# Shaping a nanobody to a bacterial globin

Target, a globin from Bacillaceae: MFDETKSPYYLLGEKQGIEKLVTTFYSLVSKDPLLSPLFPDDLTETAYKQTRFLSQFFGGPPLYTEEFGHPMLRARHMPFPITNTHAKAWINCMERAMTIQKLEPELQEFLLSRLKMTAYHMVNTNEDSERGENADTV

Starting nanobody: QLQLVESGGGLVQAGGSLRLSCTASGSVNAIGWFRQGPGKEREFVAYILVKVGSMYYADSVKGRFTISRDNAKNTLYLQMNSLKSEDTAVYYCAAARFFLSSDSPVWGKGTRVTVSS

Structure prediction before any mutation:
């Protein structure tokens, strides 16, 4: 049972706990054949930014906005085609990372439900019209 | 700061060819071409995933346009053949280093392509 009177930021162990989750997450992303092509080989800067984003997203201090500006505008203006398949893979890697970090099951389910809403909001390409492989799809 | 500089735009007759270049000042993971015709919204043209070399094209340009990259020069190319008047646009290079909860893509200033009949 997790303490619902605390923000998820504190329940995850603040910035340091979120950093561990993010490190585990990107180790999984680097091995995922769908996701790894979308990220650089050196994930140090990626992990730095993600730690700050998730800290803020889960109710901690505004670490991302202070350094990089509002994340919602940037995510909504990604011009390269991405799909529901990419969002599903991302969520799968995050779920596996939470399991490896041994988050309480109820906390994990709550956090994933929030992340799923955000991840699918960012999708900008229908899977039925996937790019580059069929004359009718991009 | 990552910067993108396009070049190679100009006036060309319908049926002709033109080659655009985009030089990036730093590492990129996804880089490609977009265009904005008169009175239209910016639209996707083509892009490449640098890490694996996969290339993607909009249906309107498949078979006529070819994207390629010179890794040593950190330069992206768009070879445009069989040009049509509807290809008239400002062409923008854009690059992204991260996806999902990452930075906004970086855009170049654009290079104008005019296809005359």
């Amino acid at each position: 049972m997790f303490d619902e009177t605390k923000s998820p930021y504190y329940l995850l162990g603040e910035k340091q706990g979120i950093e561990k989750l993010v490190t585990t997450f990107y180790s999984l992303v680097s091995k995922d054949p769908l996701l790894s092509p979308l990220f650089p080989d050196d994930l140090t800067e990626t992990a730095y930014k993600q730690t700050r984003f998730l800290s803020q997203f889960f109710g901690g201090p505004p670490l991302y906005t202070e350094e990089f500006g509002h994340p919602m505008l940037r995510a909504r203006h990604m011009p390269f085609p991405i799909t529901n398949t990419h969002a599903k893979a991302w969520i799968n890697c995050m779920e596996r990372a939470m399991t490896i970090q041994k988050l309480e099951p109820e906390l994990q389910e709550f956090l994933l439900s929030r992340l799923k809403m955000t991840a699918y909001h960012m999708v900008n390409t229908n899977e039925d019209s996937e790019r580059g492989e069929n004359a009718d799809t991009v | 700061q990552l910067q993108l500089v396009e070049s190679g735009g100009g006036l060309v007759q319908a049926g002709g060819s033109l080659r655009l270049s985009c030089t990036a000042s730093g590492s990129v993971n996804a880089i490609g071409w977009f265009r904005q015709g008169p009175g239209k919204e910016r639209e996707f043209v083509a892009y490449i995933l640098v890490k694996v070399g996969s290339m993607y094209y909009a249906d309107s340009v498949k078979g006529r346009f070819t994207i390629s990259r010179d890794n040593a020069k950190n330069t992206l190319y768009l070879q445009m053949n069989s040009l049509k008047s509807e290809d008239t646009a400002v062409y923008y290079c854009a690059a992204a280093r991260f996806f999902l909860s990452s930075d906004s893509p970086v855009w170049g200033k654009g290079t104008r392509v005019t296809v005359s009949s």

The site on the globin includes a loop around Leu38, another around Phe80, and helices bearing Glu45, Lys49 and Trp90. All structures and binding changes described here are computed, not measured. Numbering is sequential along each chain and follows no antibody scheme.

## CDR3 and the globin's helices

Does F98S, in the binder's CDR3 loop, raise binding?

Prediction: It doesn't; binding is flat, and the starting design stays. Phe98 lies against target Pro40, Glu45, Thr46 and Lys49, whereas serine meets Phe39. Binder Lys51 gains a hydrogen bond to that residue's backbone, perhaps offsetting the lost packing.

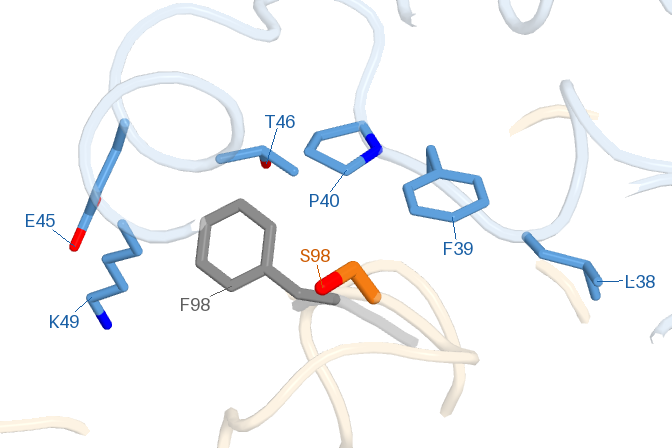
F98S near target Phe39, Pro40 and Thr46, with the old side chain gray, the new one orange and target residues blue. Dashes in these pictures mark polar contacts in a single prediction; only those that persist from model to model count as bonds in the text.

Does the L100F variant retain less affinity than the starting design?

Prediction: No, it holds more, and L100F is carried forward. This CDR3 leucine touches target Trp90 and Met122; phenylalanine keeps both and also reaches Ile82, His86 and Ala87. The larger ring probably fills this mostly hydrophobic pocket more completely.

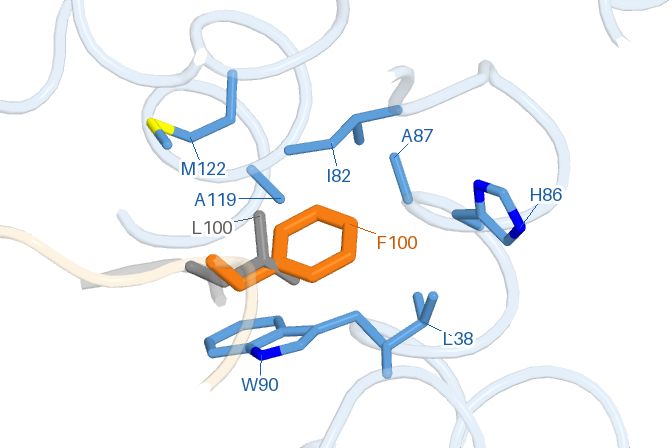
L100F among target Ile82, His86, Trp90 and Met122.

## Around Phe80 and Glu45

Claim: the A30S variant binds better than the best design so far. Agree or disagree?

Prediction: Disagree; it binds worse. Both alanine and serine at this CDR1 position touch target Phe80, but a hydroxyl may be costly to bury against a nonpolar ring. Binder Asn29 and Lys51 also lose hydrogen bonds to the target backbone at Pro37 and Phe39, respectively.

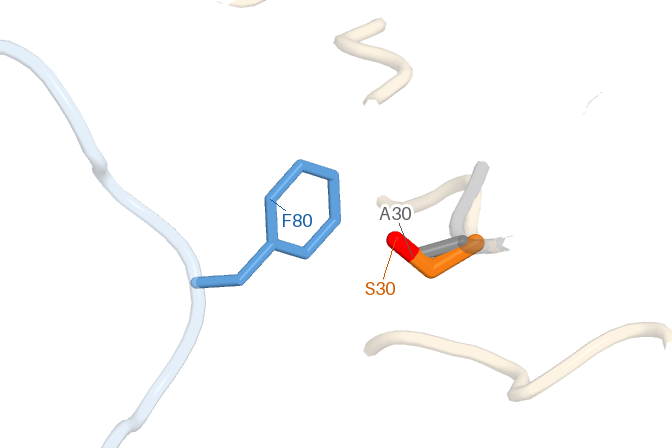
A30S beside target Phe80.

Does R97P, in CDR3, raise binding?

Prediction: It doesn't; it lowers it sharply. Arg97 forms a salt bridge with target Glu45, while the proline variant cannot be placed reliably on the globin. Proline both removes the charge and constrains the backbone, and either could be responsible.

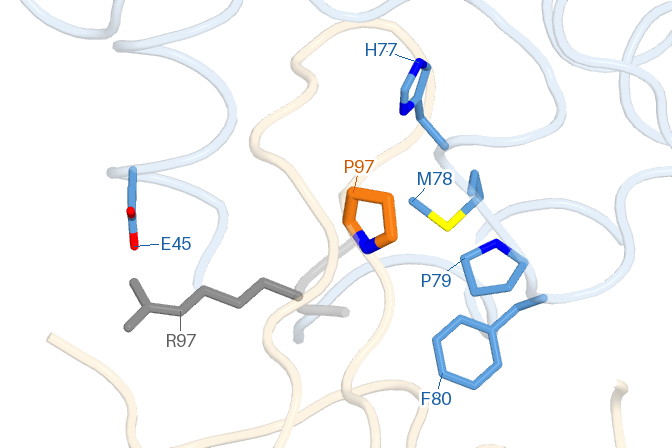
R97P laid onto the earlier design's pose, near target Glu45 and Met78.

Does the Y47I variant retain less affinity than the best design so far?

Prediction: Yes, far less. Tyr47, at the foot of CDR2, rests against target Phe80 and Pro81. With isoleucine, no dependable complex emerges. Aromatic rings pair well with phenylalanine and proline, and a shorter, branched chain probably cannot supply the same flat surface.

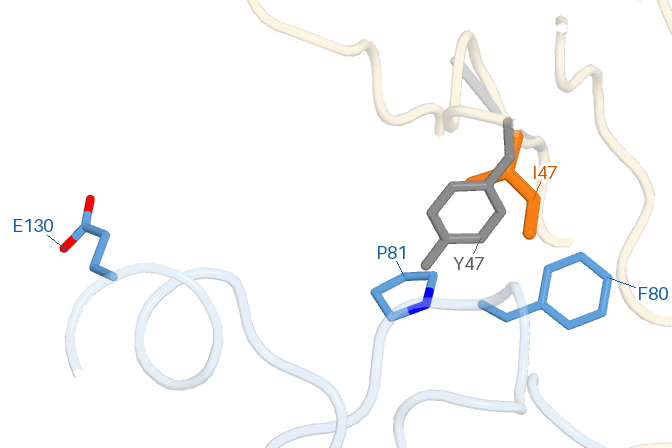
Y47I beside target Phe80 and Pro81.

## Along the CDR3 face and across to Pro81

Claim: the F98T variant is a better binder than the best design so far. Agree or disagree?

Prediction: Agree, it binds better, and F98T joins L100F. Phe98 here presses against target Phe39, Pro40 and Thr46; threonine only grazes these, Leu38 and Met78. Binder Lys51 gains a hydrogen bond to target Ser36. The contacts leave the gain partly unexplained. Since serine made little difference in the starting design, threonine's branched shape may matter as well as its small size.

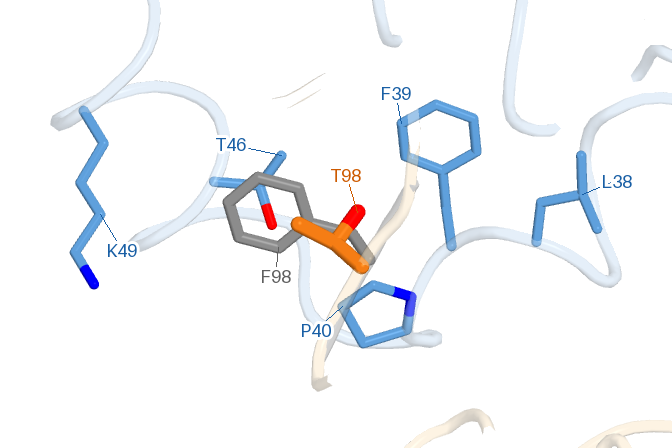
F98T near target Phe39, Pro40 and Thr46.

Does S104P raise binding?

Prediction: It doesn't; binding is flat, so Ser104 stays. Neither residue keeps a lasting contact with the target, and this part of CDR3 apparently tolerates a stiffer backbone without profiting from it.

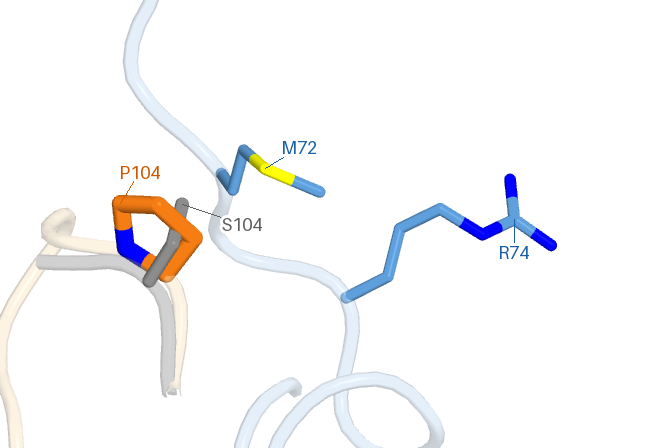
S104P with target Met72 and Arg74.

Does the F100L variant, which restores the original leucine, retain less affinity than the best design so far?

Prediction: Yes, much less. Phe100 contacts target Phe39, Ile82, His86, Ala87, Trp90 and Met122, while leucine keeps only Trp90. The nanobody shifts, and its Ala96 parts from target Met78, suggesting that the ring helps seat the whole loop.

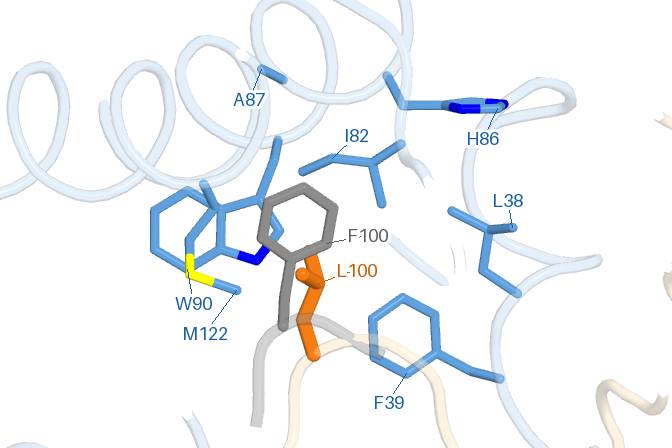
F100L among target Phe39, Ile82, Trp90 and Met122.

Claim: the Y47D variant binds better than the best design so far. Agree or disagree?

Prediction: Disagree; it binds far worse. Tyrosine's contact with target Phe80 and Pro81 gives way to an uncertain binding arrangement. A charge suits this nonpolar patch poorly, but uncharged isoleucine also fares badly, so the missing ring is the likelier common cause.

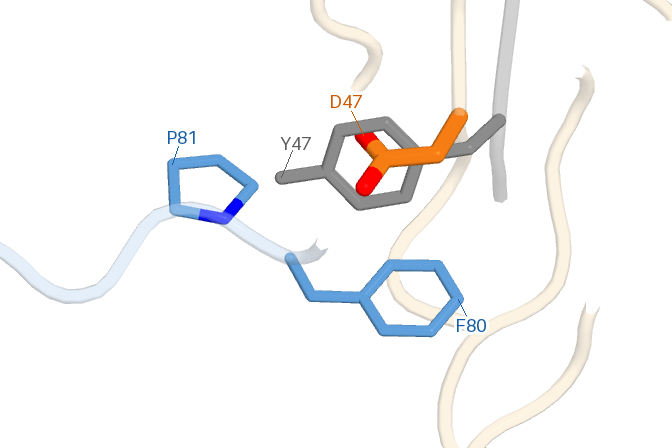
Y47D beside target Phe80 and Pro81.

## Lys49 and the prolines flanking Phe80

Does D103W, in CDR3, raise binding?

Prediction: It doesn't; it lowers it. Asp103 makes a salt bridge with target Lys49 and hydrogen bonds with Tyr64. Tryptophan merely brushes target Tyr64, Arg74 and Met78, and the nanobody moves. Gains elsewhere, including a hydrogen bond from binder Tyr47 to the backbone of target Pro81, apparently cannot repay the lost polar pairing.

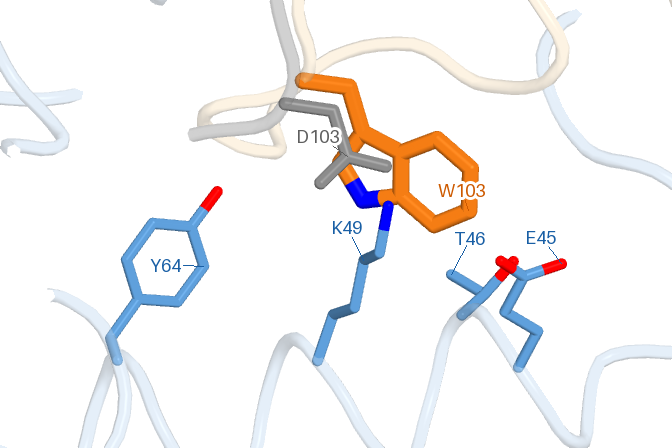
D103W near target Lys49 and Tyr64.

With Thr98 now in the binder, does the Y47I variant retain less affinity than the best design so far?

Prediction: Yes, again far less. Tyrosine still lies against target Phe80 and Pro81, and the isoleucine variant again has no trustworthy placement. The preference for tyrosine seems to hold with either version of CDR3.

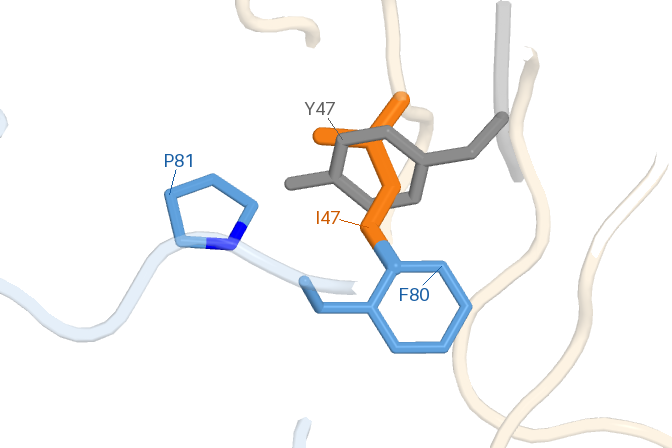
Y47I with target Phe80 and Pro81.

Claim: the P105L variant is a better binder than the best design so far. Agree or disagree?

Prediction: Disagree; it's about equal, and Pro105 stays. Late in CDR3, proline touches target His77 and Pro79, whereas leucine meets Met78, Pro79 and Phe80. Binder Phe44 and Tyr47 gain contacts while Phe34 and Lys51 lose some, so the exchanges may cancel.

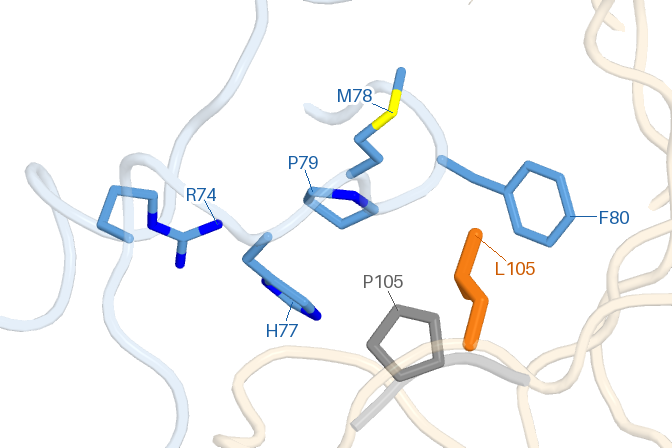
P105L along target His77, Met78, Pro79 and Phe80.

## The Leu38 and Phe80 loops

Does K51N, in CDR2, raise binding?

Prediction: It doesn't; it lowers it greatly. Lys51 forms a salt bridge with target Asp41 and hydrogen bonds with Ser36 and the Phe39 backbone. The asparagine variant yields no reliable complex. Shorter and neutral, asparagine cannot form the salt bridge and probably cannot reach the other partners.

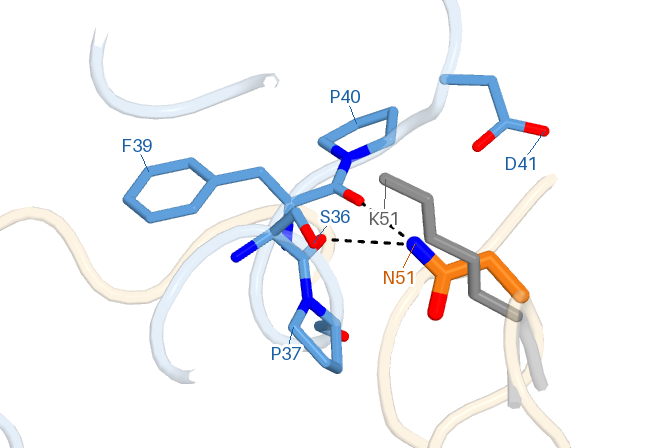
K51N near target Ser36, Phe39 and Asp41.

Does the F99N variant retain less affinity than the best design so far?

Prediction: Yes, far less. Phe99 in CDR3 nestles among target Leu38, Phe80 and Ile82, and its backbone hydrogen bonds to that of Leu38. Where the variant would sit is unclear. Asparagine could in principle keep the backbone bond, which points to lost hydrophobic packing as the cause.

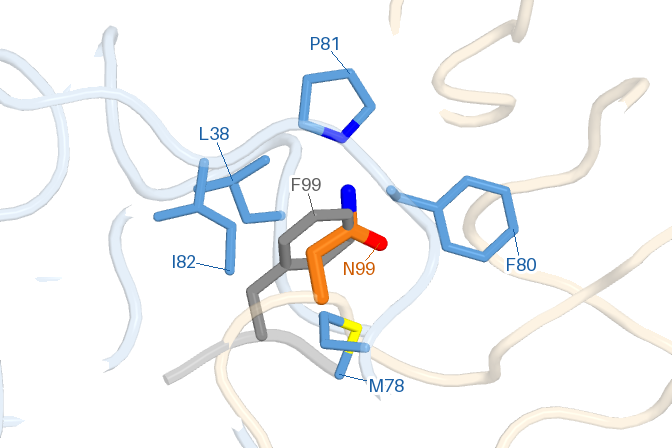
F99N among target Leu38, Phe80 and Ile82.

Claim: the G32V variant binds better than the best design so far. Agree or disagree?

Prediction: Disagree; it binds far worse. Gly32, on the strand after CDR1, only skims target Phe80, yet valine leaves the complex poorly defined. The absence of a side chain may be what makes room for that ring or for the binder's own neighboring residues.

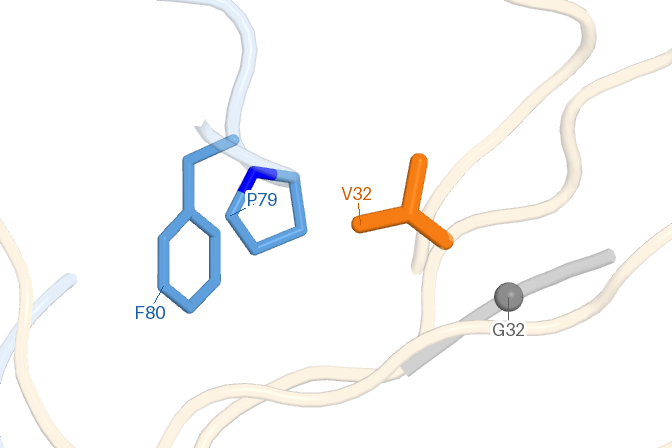
G32V near target Pro79 and Phe80.

Does L49V, in CDR2, raise binding?

Prediction: It doesn't; it lowers it. Leucine touches target Leu38, and valine touches Pro37 as well. Among other rearrangements, binder Lys51 loses a hydrogen bond to target Ser36, and binder Phe34 leaves target Pro79. With contacts both gained and lost, the cause is unclear.

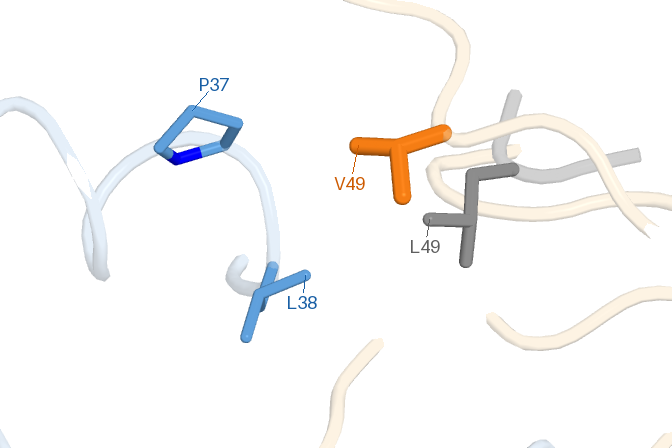
L49V beside target Pro37 and Leu38.

## From the Trp90 pocket to Phe39

Does the F100Y variant retain less affinity than the best design so far?

Prediction: Yes, much less. Tyrosine keeps most of phenylalanine's pocket contacts, trades target Phe39 for Ala119, and hydrogen bonds to the Ala87 backbone. These contacts do not explain so large a drop. Crowding the hydroxyl into the pocket, or stripping away its water, may cost more than the new bond returns.

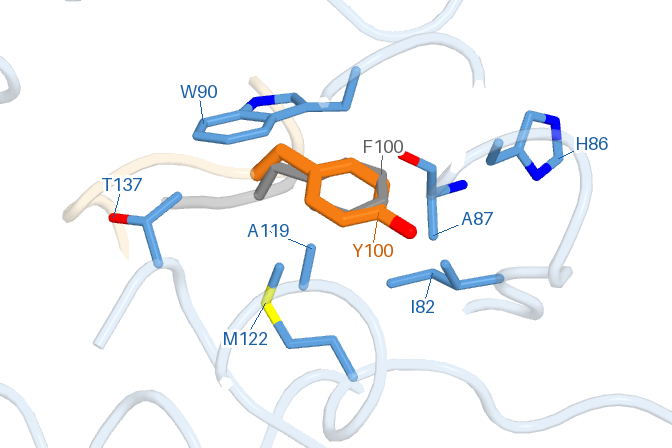
F100Y among target Ala87, Trp90, Ala119 and Met122.

Claim: the N29T variant is a better binder than the best design so far. Agree or disagree?

Prediction: Agree, it binds better, and N29T is kept. Asn29 in CDR1 hydrogen bonds to the backbone of target Pro37 and Leu38; threonine instead sits against Leu38 and Phe39. Its methyl group may suit these nonpolar neighbors, while the old bonds may offer little advantage over bonds to water.

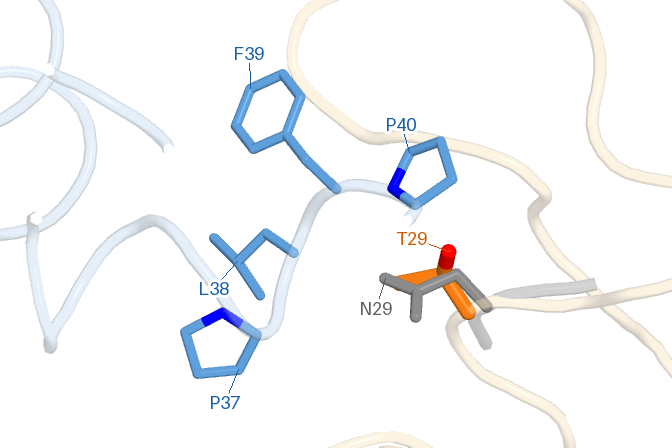
N29T beside target Pro37, Leu38 and Phe39.

## The whole interface

The best design overall is N29T + F98T + L100F, predicted to bind far better than the starting nanobody.

Its sequence: QLQLVESGGGLVQAGGSLRLSCTASGSVTAIGWFRQGPGKEREFVAYILVKVGSMYYADSVKGRFTISRDNAKNTLYLQMNSLKSEDTAVYYCAAARTFFSSDSPVWGKGTRVTVSS

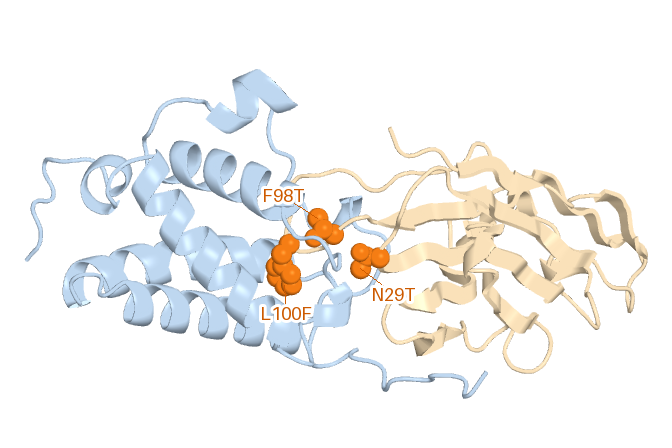
The final complex, with the target pale blue, the binder pale orange and the side chains of N29T + F98T + L100F as orange spheres.

The predictions favor an aromatic core on the binder: Phe100 in the target's Trp90 pocket, Phe99 between target Leu38 and Phe80, and Tyr47 against target Phe80 and Pro81. Beside that same Phe80 they favor small binder residues, Ala30 and Gly32. Along the target's Leu38 loop, they prefer threonine at binder positions 29 and 98 and leucine at 49.

Around this core, they favor keeping complementary charges, with binder Lys51, Arg97 and Asp103 paired respectively with target Asp41, Glu45 and Lys49. Binder positions 104 and 105 tolerate the substitutions tried.

They argue against removing the core rings or charge pairs, adding a hydroxyl at binder position 30 or 100, or adding bulk at 32. On this surface, an extra contact or hydrogen bond is not by itself a reason to expect tighter binding.